# Fitting a nanobody to a Streptomyces ANTAR domain

How does a protein grip a surface that is part oily and part charged? Our target, an ANTAR domain-containing protein from Streptomyces, offers helices bearing alanine, leucine and valine, interspersed with glutamates and bordered by a lysine-bearing loop. A binder must cover the hydrocarbon without stranding those charges away from water.

The target sequence, possibly one domain of the protein, is: MHWSTEPARADDVITRVQSVIASKATLEIAKGMIAQYADTTITEAAQLLTAYARQRRLRLTDTVQALVTRGMNPAAVVEAKPRT

We start from this 117-residue nanobody: DVQLVESGGGVVQPGGSLRLSCVASGYTSGINSMGWYRQAPGKEREKVAHIWRVGIIFYADSAKGRFTISRDESKNTVYLQMNSLRPEDTAAYYCRARNFGRGLDYWGQGTLVTVSS

Modelled complex:
Amino acid sequence: MHWSTEPARADDVITRVQSVIASKATLEIAKGMIAQYADTTITEAAQLLTAYARQRRLRLTDTVQALVTRGMNPAAVVEAKPRT
Amino acid sequence: DVQLVESGGGVVQPGGSLRLSCVASGYTSGINSMGWYRQAPGKEREKVAHIWRVGIIFYADSAKGRFTISRDESKNTVYLQMNSLRPEDTAAYYCRARNFGRGLDYWGQGTLVTVSS
């Protein structure tokens, strides 16, 4: 009568794994966008991206998605001021 | 609209130290990174170190462990502390500032560092 989420638990695991894989792929794309914009290395771009998200208390994955979908310009990451 | 003035170069013996300074003036609010390049006679200009506005620092392999870049934001000044200097560090050292929002690069006139045995 009341449905359990038992089938959804297996689908939830698969969905989480697929989300992690997609997040890794979009993370690499976002690093590449920043590295190209800033004329710098992937390592340096990753540090800029992580610092941006951390200082603004954003999830890294949300920041990455915004970059990849063009909701956010790489300039925002590169031109960011440190938080006071 | 931005001027960069380097100072602190000179002649030093191997193993010695020098501290370079780069003072930025003019419209500095748009500068996103500042750093040091060097060019030895007959060689291409190479990156030494950069500091990003957000505080991220990068060193070339040749600089790691011997050189330290730092920033005093109140003075719009970037420093390069160079320790354990070697004859191969002999070069003209140039300050570079980048404004990515406007697509502009700024270079100083350079300061000469000579490490002689």
């Amino acid at each position: 009568m009341h449905w359990s989420t038992e089938p959804a638990r297996a689908d939830d695991v698969i969905t989480r794994v697929q989300s992690v894989i997609a997040s890794k792929a979009t993370l690499e794309i976002a690093k590449g966008m920043i590295a190209q914009y800033a004329d710098t290395t992937i390592t340096e771009a990753a540090q800029l991206l992580t610092a941006y998200a951390r200082q603004r208390r954003l999830r890294l994955t949300d920041t990455v998605q915004a970059l990849v979908t063009r909701g956010m310009n790489p300039a925002a990451v590169v031109e960011a001021k440190p938080r006071t | 609209d931005v001027q960069l003035v380097e100072s602190g170069g000179g002649v030093v013996q191997p193993g010695g130290s020098l501290r370079l300074s780069c003072v930025a003036s003019g419209y500095t609010s748009g500068i996103n990174s500042m750093g040091w390049y060097r060019q030895a006679p007959g060689k291409e200009r190479e990156k030494v170190a950069h500091i990003w506005r957000v505080g991220i620092i990068f060193y070339a392999d040749s600089a790691k462990g011997r050189f330290t870049i730092s920033r005093d934001e109140s003075k719009n000044t970037v420093y390069l502390q160079m320790n354990s200097l070697r004859p191969e560090d002999t070069a003209a050292y140039y300050c570079r500032a980048r404004n990515f929002g406007r697509g502009l690069d700024y270079w100083g006139q350079g300061t000469l560092v000579t490490v002689s045995s």

Numbering runs sequentially along each chain, without an antibody scheme. All structures and binding changes here are computed, and none has been checked by measurement. Each step modifies the baseline, the best design so far, and is compared with it.

## 1. W52Y

With W52Y, predicted binding is weaker. The binder's Trp52, in CDR2, lies against the target's Ala38, Thr40, Glu44, Leu48 and Val78 and hydrogen-bonds to Glu44. The tyrosine variant has no reliable placement, so we can only infer that the smaller ring serves this mixed surface less well. We keep tryptophan.

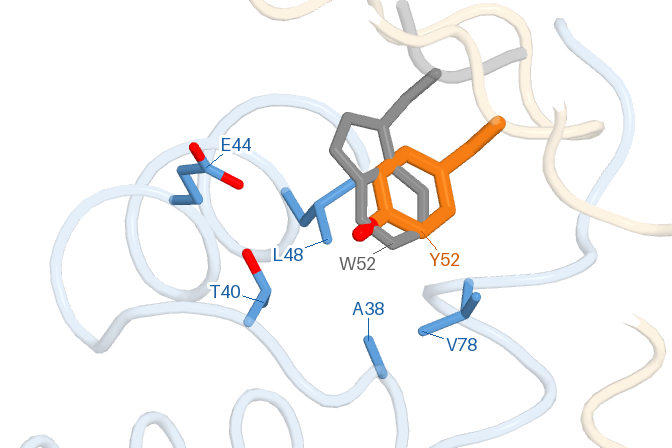
W52Y beside target Ala38, Thr40, Glu44, Leu48 and Val78, with the old side chain gray, the new one orange and target residues blue. Here and below, any dashes link polar atoms that lie close in one sampled model; the text counts only contacts that most of the models share.

## 2. W52Y + F58L + F100Y + G101A

The calculation disfavors W52Y + F58L + F100Y + G101A. In the baseline, the binder's Phe58 touches target Glu44. In CDR3, Phe100 covers target Tyr37, Ala38 and Val78, and the backbones of Phe100 and Gly101 hydrogen-bond to Tyr37 and Glu79, respectively. The variant's position is uncertain, and since W52Y is unfavorable alone, we learn little about its companions.

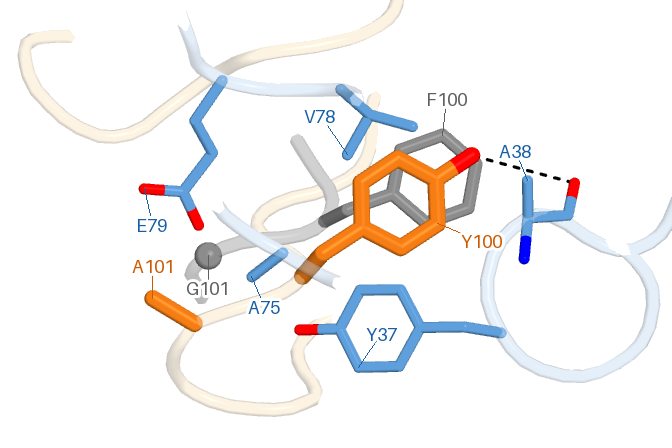
F100Y and G101A with target Tyr37, Ala38, Ala75, Val78 and Glu79.

## 3. R53P

R53P is predicted to be tolerated, with essentially no change. The binder's Arg53 holds its positive charge near the target's positive Lys81. Proline removes that pairing and touches target Glu79, while binder Val54 gains a backbone-to-backbone hydrogen bond with target Ala80. But binder Arg98 loses its bond to the backbone of target Ala38, so the effects may cancel. The baseline stays.

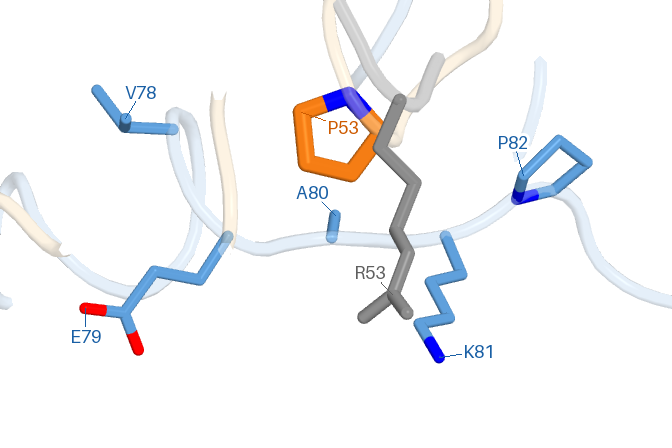
R53P beside the target stretch from Val78 to Pro82.

## 4. S33I + F100L

S33I + F100L is predicted to strengthen binding. The binder's Leu100 keeps the nonpolar contact with target Tyr37 and Ala38, but gives up Val78 and the backbone bond to Tyr37. Position 33, in CDR1, has no consistent target contact before or after. Elsewhere, binder Arg53 shifts from target Lys81 to Ala80, possibly easing repulsion, while binder Asn32 leaves Glu79 and Phe58 leaves Glu44. These contacts do not readily explain the gain. Both substitutions enter the baseline.

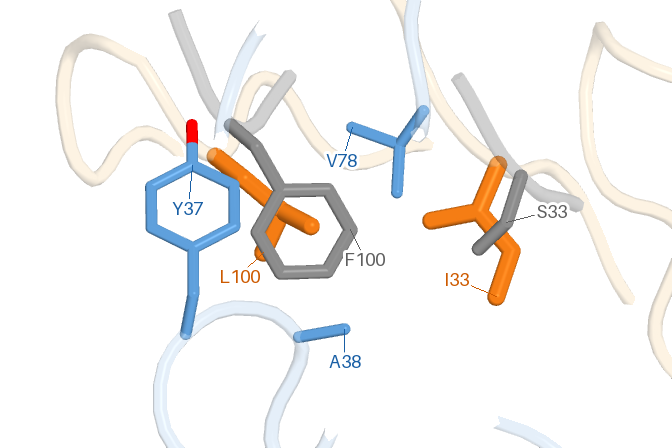
F100L and S33I with target Tyr37, Ala38 and Val78.

## 5. V54T + G101F

V54T + G101F is computed to be unfavorable. The binder's Val54 only grazes target Leu48, Gln55 and Glu79, and Gly101 just brushes Tyr37. Threonine exchanges a methyl for a hydroxyl, and phenylalanine puts a ring where there was no side chain. Either could matter, but without a dependable model of the complex we cannot say which.

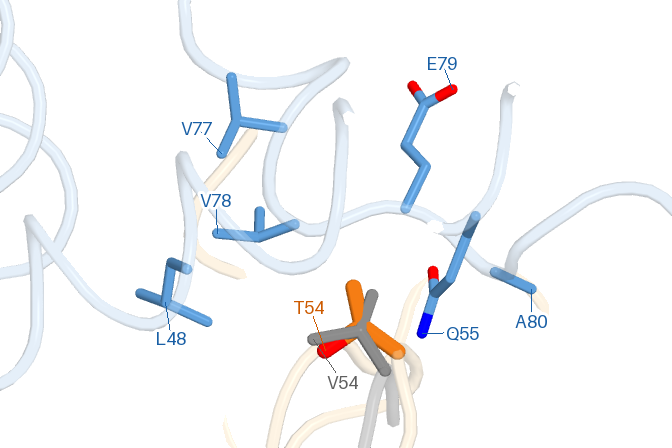
V54T with target Leu48, Gln55 and Val77 through Ala80.

## 6. I56G + L100W

Predicted binding is much weaker with I56G + L100W. The binder's Ile56 rests on the target helix at Glu44, Gln47, Leu48 and Ala51, and glycine removes that side chain entirely. Meanwhile, tryptophan brings a much larger group to Leu100's place at target Tyr37 and Ala38. Lost cover and crowding are both plausible, though the variant cannot be placed with confidence.

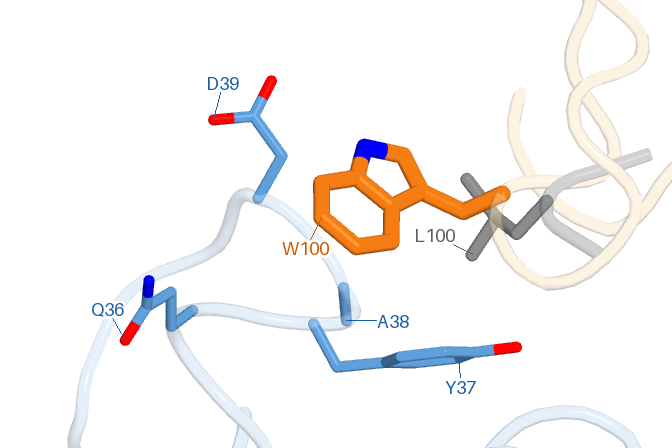
L100W beside target Gln36, Tyr37, Ala38 and Asp39.

## 7. W52L + L100M

W52L + L100M is predicted to be severely damaging, and no trustworthy arrangement emerges. Leucine at binder position 52 has neither the indole's broad face nor the NH that can bond to target Glu44. Methionine at 100 remains nonpolar but is more flexible. Step 1 makes the missing tryptophan a suspect, although this pair cannot isolate it.

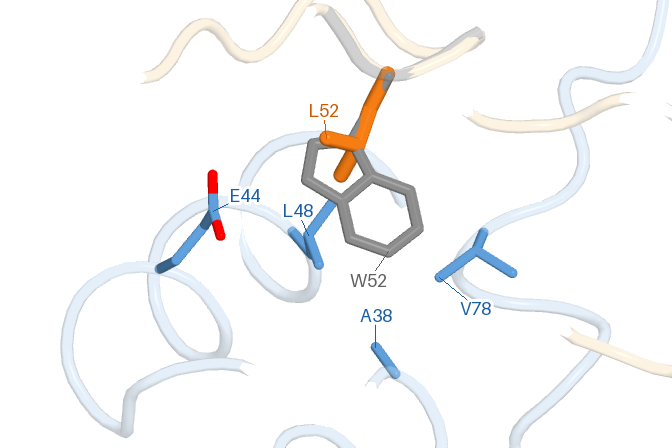
W52L, laid onto the earlier design's pose, with target Ala38, Glu44, Leu48 and Val78.

## 8. R53K + G101I

R53K + G101I is disfavored by the calculation. The binder's Lys53 touches target Ala80, as arginine did. Ile101 reaches target Ala75 and Glu79, where glycine only skimmed Tyr37. The added contact does not explain the loss, though a branched side chain might strain a loop that previously held glycine. Neither substitution is kept.

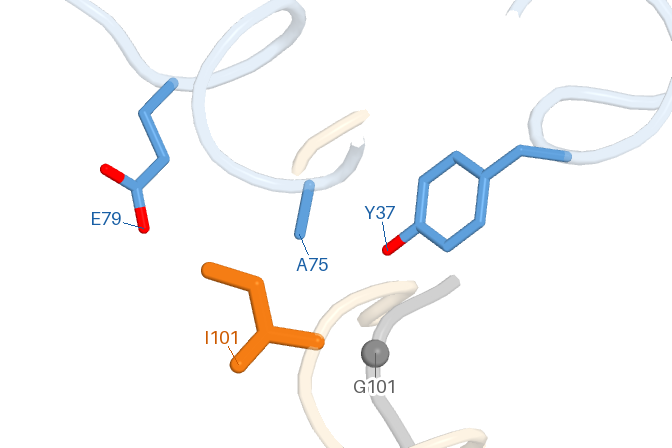
G101I with target Tyr37, Ala75 and Glu79.

## 9. N32S + R53P

N32S + R53P is computed to be favorable. In CDR1, the binder's Asn32 lay against target Val78, whereas serine only brushes Val78 and Glu79. Pro53 trades target Ala80 for Glu79 and Lys81. Next door, binder Val54 gains contact with target Ala51 and a backbone-to-backbone bond with Ala80.

Proline alone was neutral on an earlier baseline, so the gain may depend on serine or on the intervening substitutions. We carry both forward.

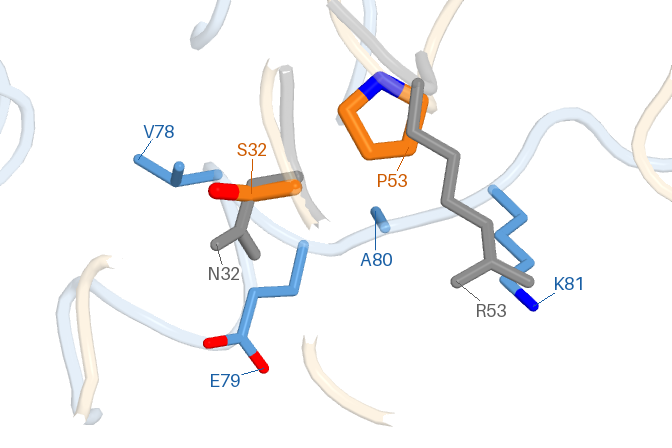
R53P and N32S with target Val78, Glu79, Ala80 and Lys81.

## 10. V54I

With V54I, predicted binding is much stronger. The binder's Ile54 retains valine's contact with target Ala51 and its backbone bond to Ala80, and now also nestles against target Tyr52, Gln55 and Ala80. This single substitution adds just one carbon, which apparently fills space between the target's helix and loop without disturbing the backbone. It joins the baseline.

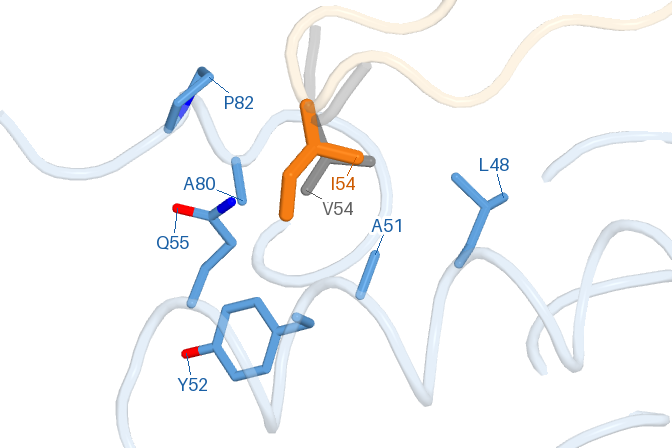
V54I among target Leu48, Ala51, Tyr52, Gln55, Ala80 and Pro82.

## 11. S32N + W52L + I54S + L100F

The calculation strongly disfavors S32N + W52L + I54S + L100F. Binder positions 32 and 100 revert to their starting residues, while 52 and 54 lose much of their bulk. The complex is too uncertain to read. Shrinking the side chains that cover target Leu48, Val78, Ala51 and Tyr52 is a plausible cause, but we cannot apportion the loss.

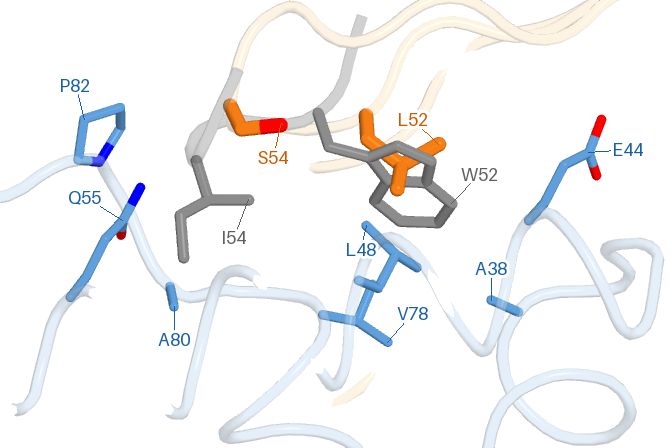
I54S and W52L with target Ala38, Glu44, Leu48, Gln55, Val78, Ala80 and Pro82.

## 12. I57A

I57A leaves predicted binding about the same. Neither residue at this CDR2 position touches the target consistently, which probably explains the tolerance. Binder Phe58 picks up target Gln47, and the framework's Glu73 meets target Lys81, with no net benefit. Isoleucine stays.

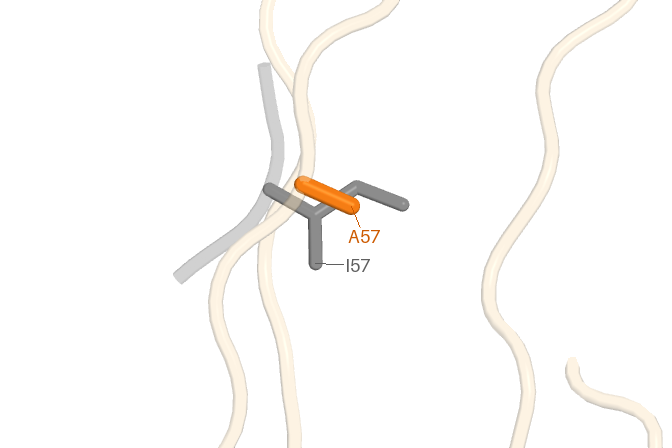
I57A, with no target residue close enough to be drawn.

## 13. W52Y + G101Y

W52Y + G101Y is predicted to weaken binding. The binder's new Tyr52 still touches target Leu48 and Val78, but loses Ala38 and Glu44, including the hydrogen bond. Binder Tyr101 preserves the backbone bonds to target Tyr37 and Glu79 and adds contact with Ala75. The losses at 52 are the likelier cause, in line with step 1, and we keep the baseline.

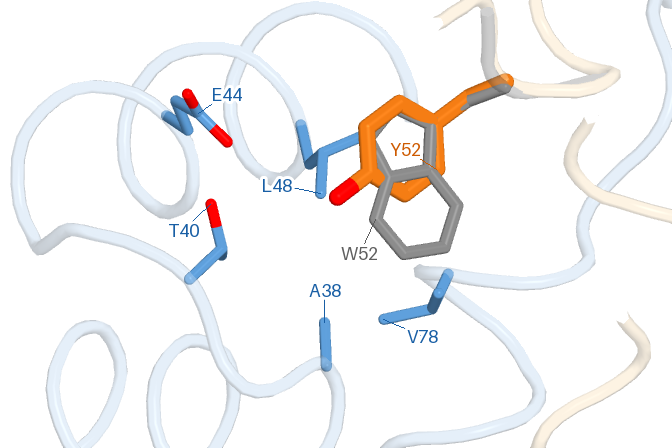
W52Y with target Ala38, Thr40, Glu44, Leu48 and Val78.

## 14. I54F

I54F is computed to be highly unfavorable. The binder's Phe54 keeps isoleucine's neighbors and extends to target Lys81 and Pro82. Binder Ser29 and Phe58 gain contacts too. However, the backbone bond from 54 to target Ala80 disappears, binder His50 and Trp52 lose their hydrogen bonds to target Glu44, and binder Ile56 leaves Gln47. The ring seems too large, pushing CDR2 out of position even as it touches more surface. We retain isoleucine.

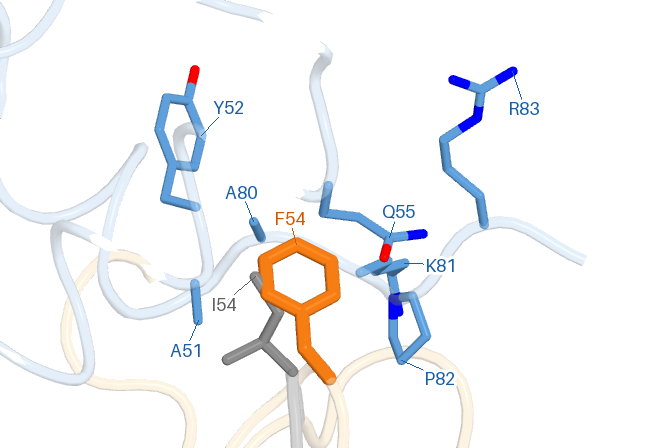
I54F with target Ala51, Tyr52, Gln55 and Ala80 through Arg83.

## 15. P53Y + R102K

P53Y + R102K is predicted to be advantageous. Where proline touched target Glu79 and Lys81, the binder's Tyr53 lies along Ala80, Lys81 and Pro82, whose hydrocarbon portions can suit an aromatic ring. Binder Ile54 leaves Ala80, and its backbone bonds to target Gln55 instead. Position 102, in CDR3, makes no lasting contact with either residue. Tyrosine is thus the more visible explanation, though it is not tested alone, and both are adopted.

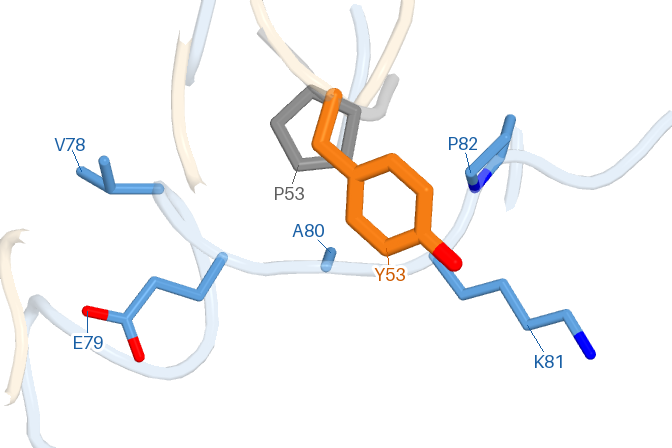
P53Y along the target stretch from Val78 to Pro82.

## 16. I56L

I56L is predicted to be tolerated, with no clear gain or loss. The binder's Leu56 keeps target Gln47 and Leu48 but drops Ala51. This patch of helix appears to accept either branching pattern in a nonpolar side chain of this size. The baseline keeps Ile56.

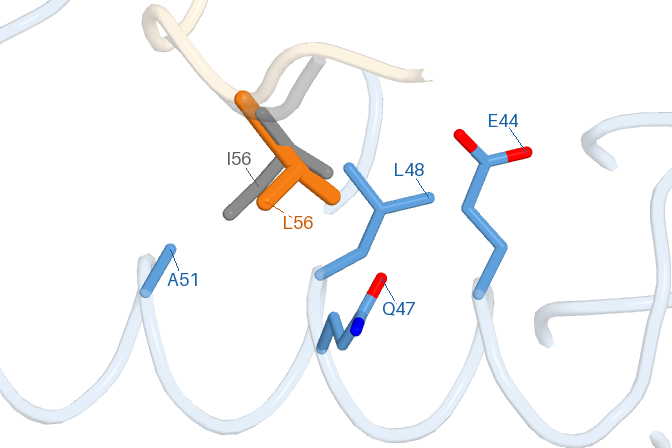
I56L with target Glu44, Gln47, Leu48 and Ala51.

## 17. Y53K + I54V

Predicted binding is far weaker with Y53K + I54V. The binder's Lys53 touches target Glu79 in place of Ala80, Lys81 and Pro82. Val54 keeps the backbone bond to target Gln55 and meets Ala80, but loses side-chain contact with Ala51, Tyr52 and Gln55. This reverses the substitution of step 10, so valine is a likely contributor, although lysine's share is unknown.

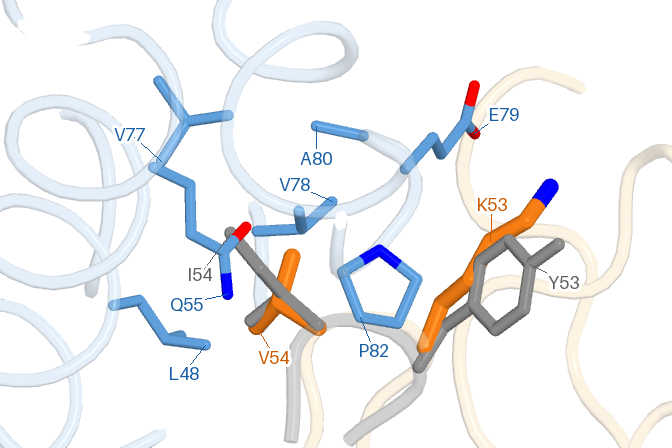
I54V and Y53K with target Leu48, Gln55, Val77 through Ala80, and Pro82.

## 18. S32T + L100F

S32T + L100F is disfavored by the calculation. The binder's Thr32 presses against target Glu79 and Lys81, where serine only grazed Glu79, and Phe100 adds Val78 and Glu79 to leucine's contacts. Binder Ser29 and Ile54 also gain contacts, but binder Tyr53 loses target Ala80 and Pro82, and Trp52 loses Thr40. Extra bulk near Glu79 may displace these better-fitting neighbors. The baseline is unchanged.

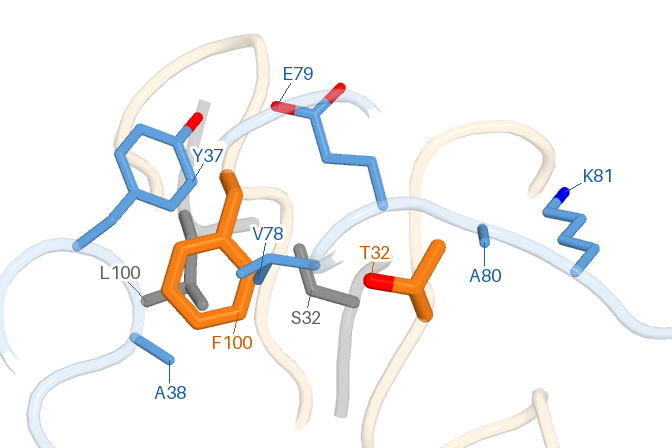
L100F and S32T with target Tyr37, Ala38 and Val78 through Lys81.

## 19. Y53K + F58N + R98K + G101Q

Y53K + F58N + R98K + G101Q is predicted to strengthen binding. The binder's Lys53 gives up target Pro82, keeps Ala80 and Lys81, and forms a salt bridge with Glu79. Binder Ser32 now hydrogen-bonds to that glutamate, and Gln101 rests against it in place of glycine's backbone bond. Binder Asn58, like phenylalanine, only skims target Glu44, while Lys98 loses arginine's salt bridge to target Asp39.

Polar partners gathering around Glu79 may outweigh the losses. Yet Lys53 also appears in the unfavorable steps 8 and 17, without a salt bridge, so the credit belongs to the combination. We keep all four.

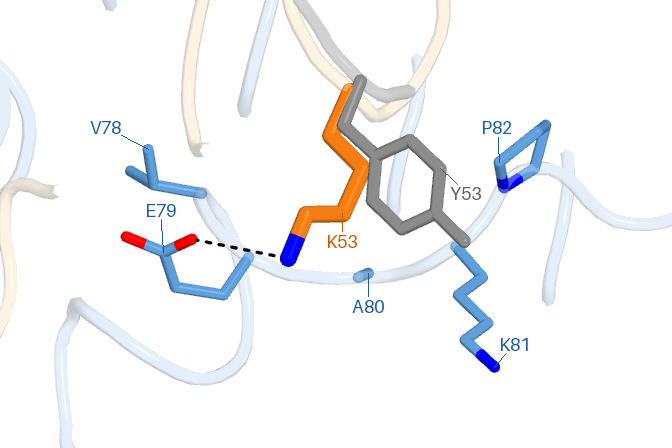
Y53K beside the target stretch from Val78 to Pro82.

## The resulting design

The design from step 19 is the best overall, with a confidently modelled interface and far stronger predicted binding than the start. It carries N32S + S33I + R53K + V54I + F58N + R98K + F100L + G101Q + R102K.

Its sequence is: DVQLVESGGGVVQPGGSLRLSCVASGYTSGISIMGWYRQAPGKEREKVAHIWKIGIINYADSAKGRFTISRDESKNTVYLQMNSLRPEDTAAYYCRAKNLQKGLDYWGQGTLVTVSS

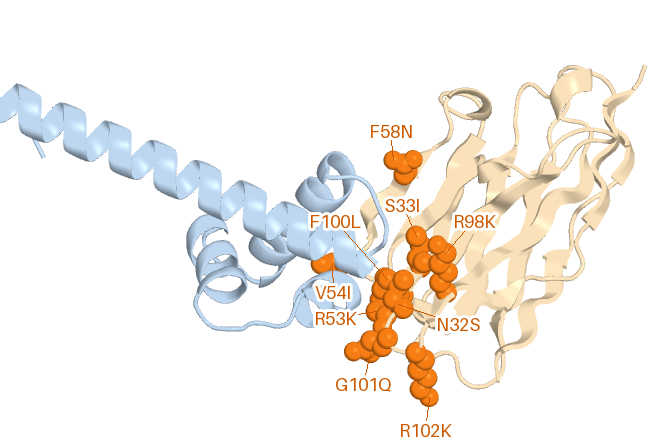
The whole final complex, with the target pale blue, the binder pale orange and side chains that differ from the start as orange spheres.

## What this target wants

The predictions favor an interface centered on CDR2. Binder Trp52 covers target Ala38, Thr40, Leu48 and Val78 and, alongside binder His50, hydrogen-bonds to Glu44. Position 54 is best served by isoleucine, against target Ala51, Tyr52 and Gln55. Position 56 accepts isoleucine or leucine over target Gln47 and Leu48. In CDR3, the favored designs set Leu100 against target Tyr37 and Ala38.

At the edge, the calculation favors binder Ser32, Lys53 and Gln101 around target Glu79, with support only in combination. Position 53 is adaptable, since proline and tyrosine also appear in improved designs.

The predictions argue against replacing Trp52 with tyrosine or leucine, and against making position 54 smaller, polar or aromatic. Glycine at 56, aromatics at 100 and bulky hydrophobic residues at 101 also call for caution, though that evidence comes from combined substitutions. Above all, they disfavor bulk that gains new contacts at the expense of the hydrogen bonds to target Glu44.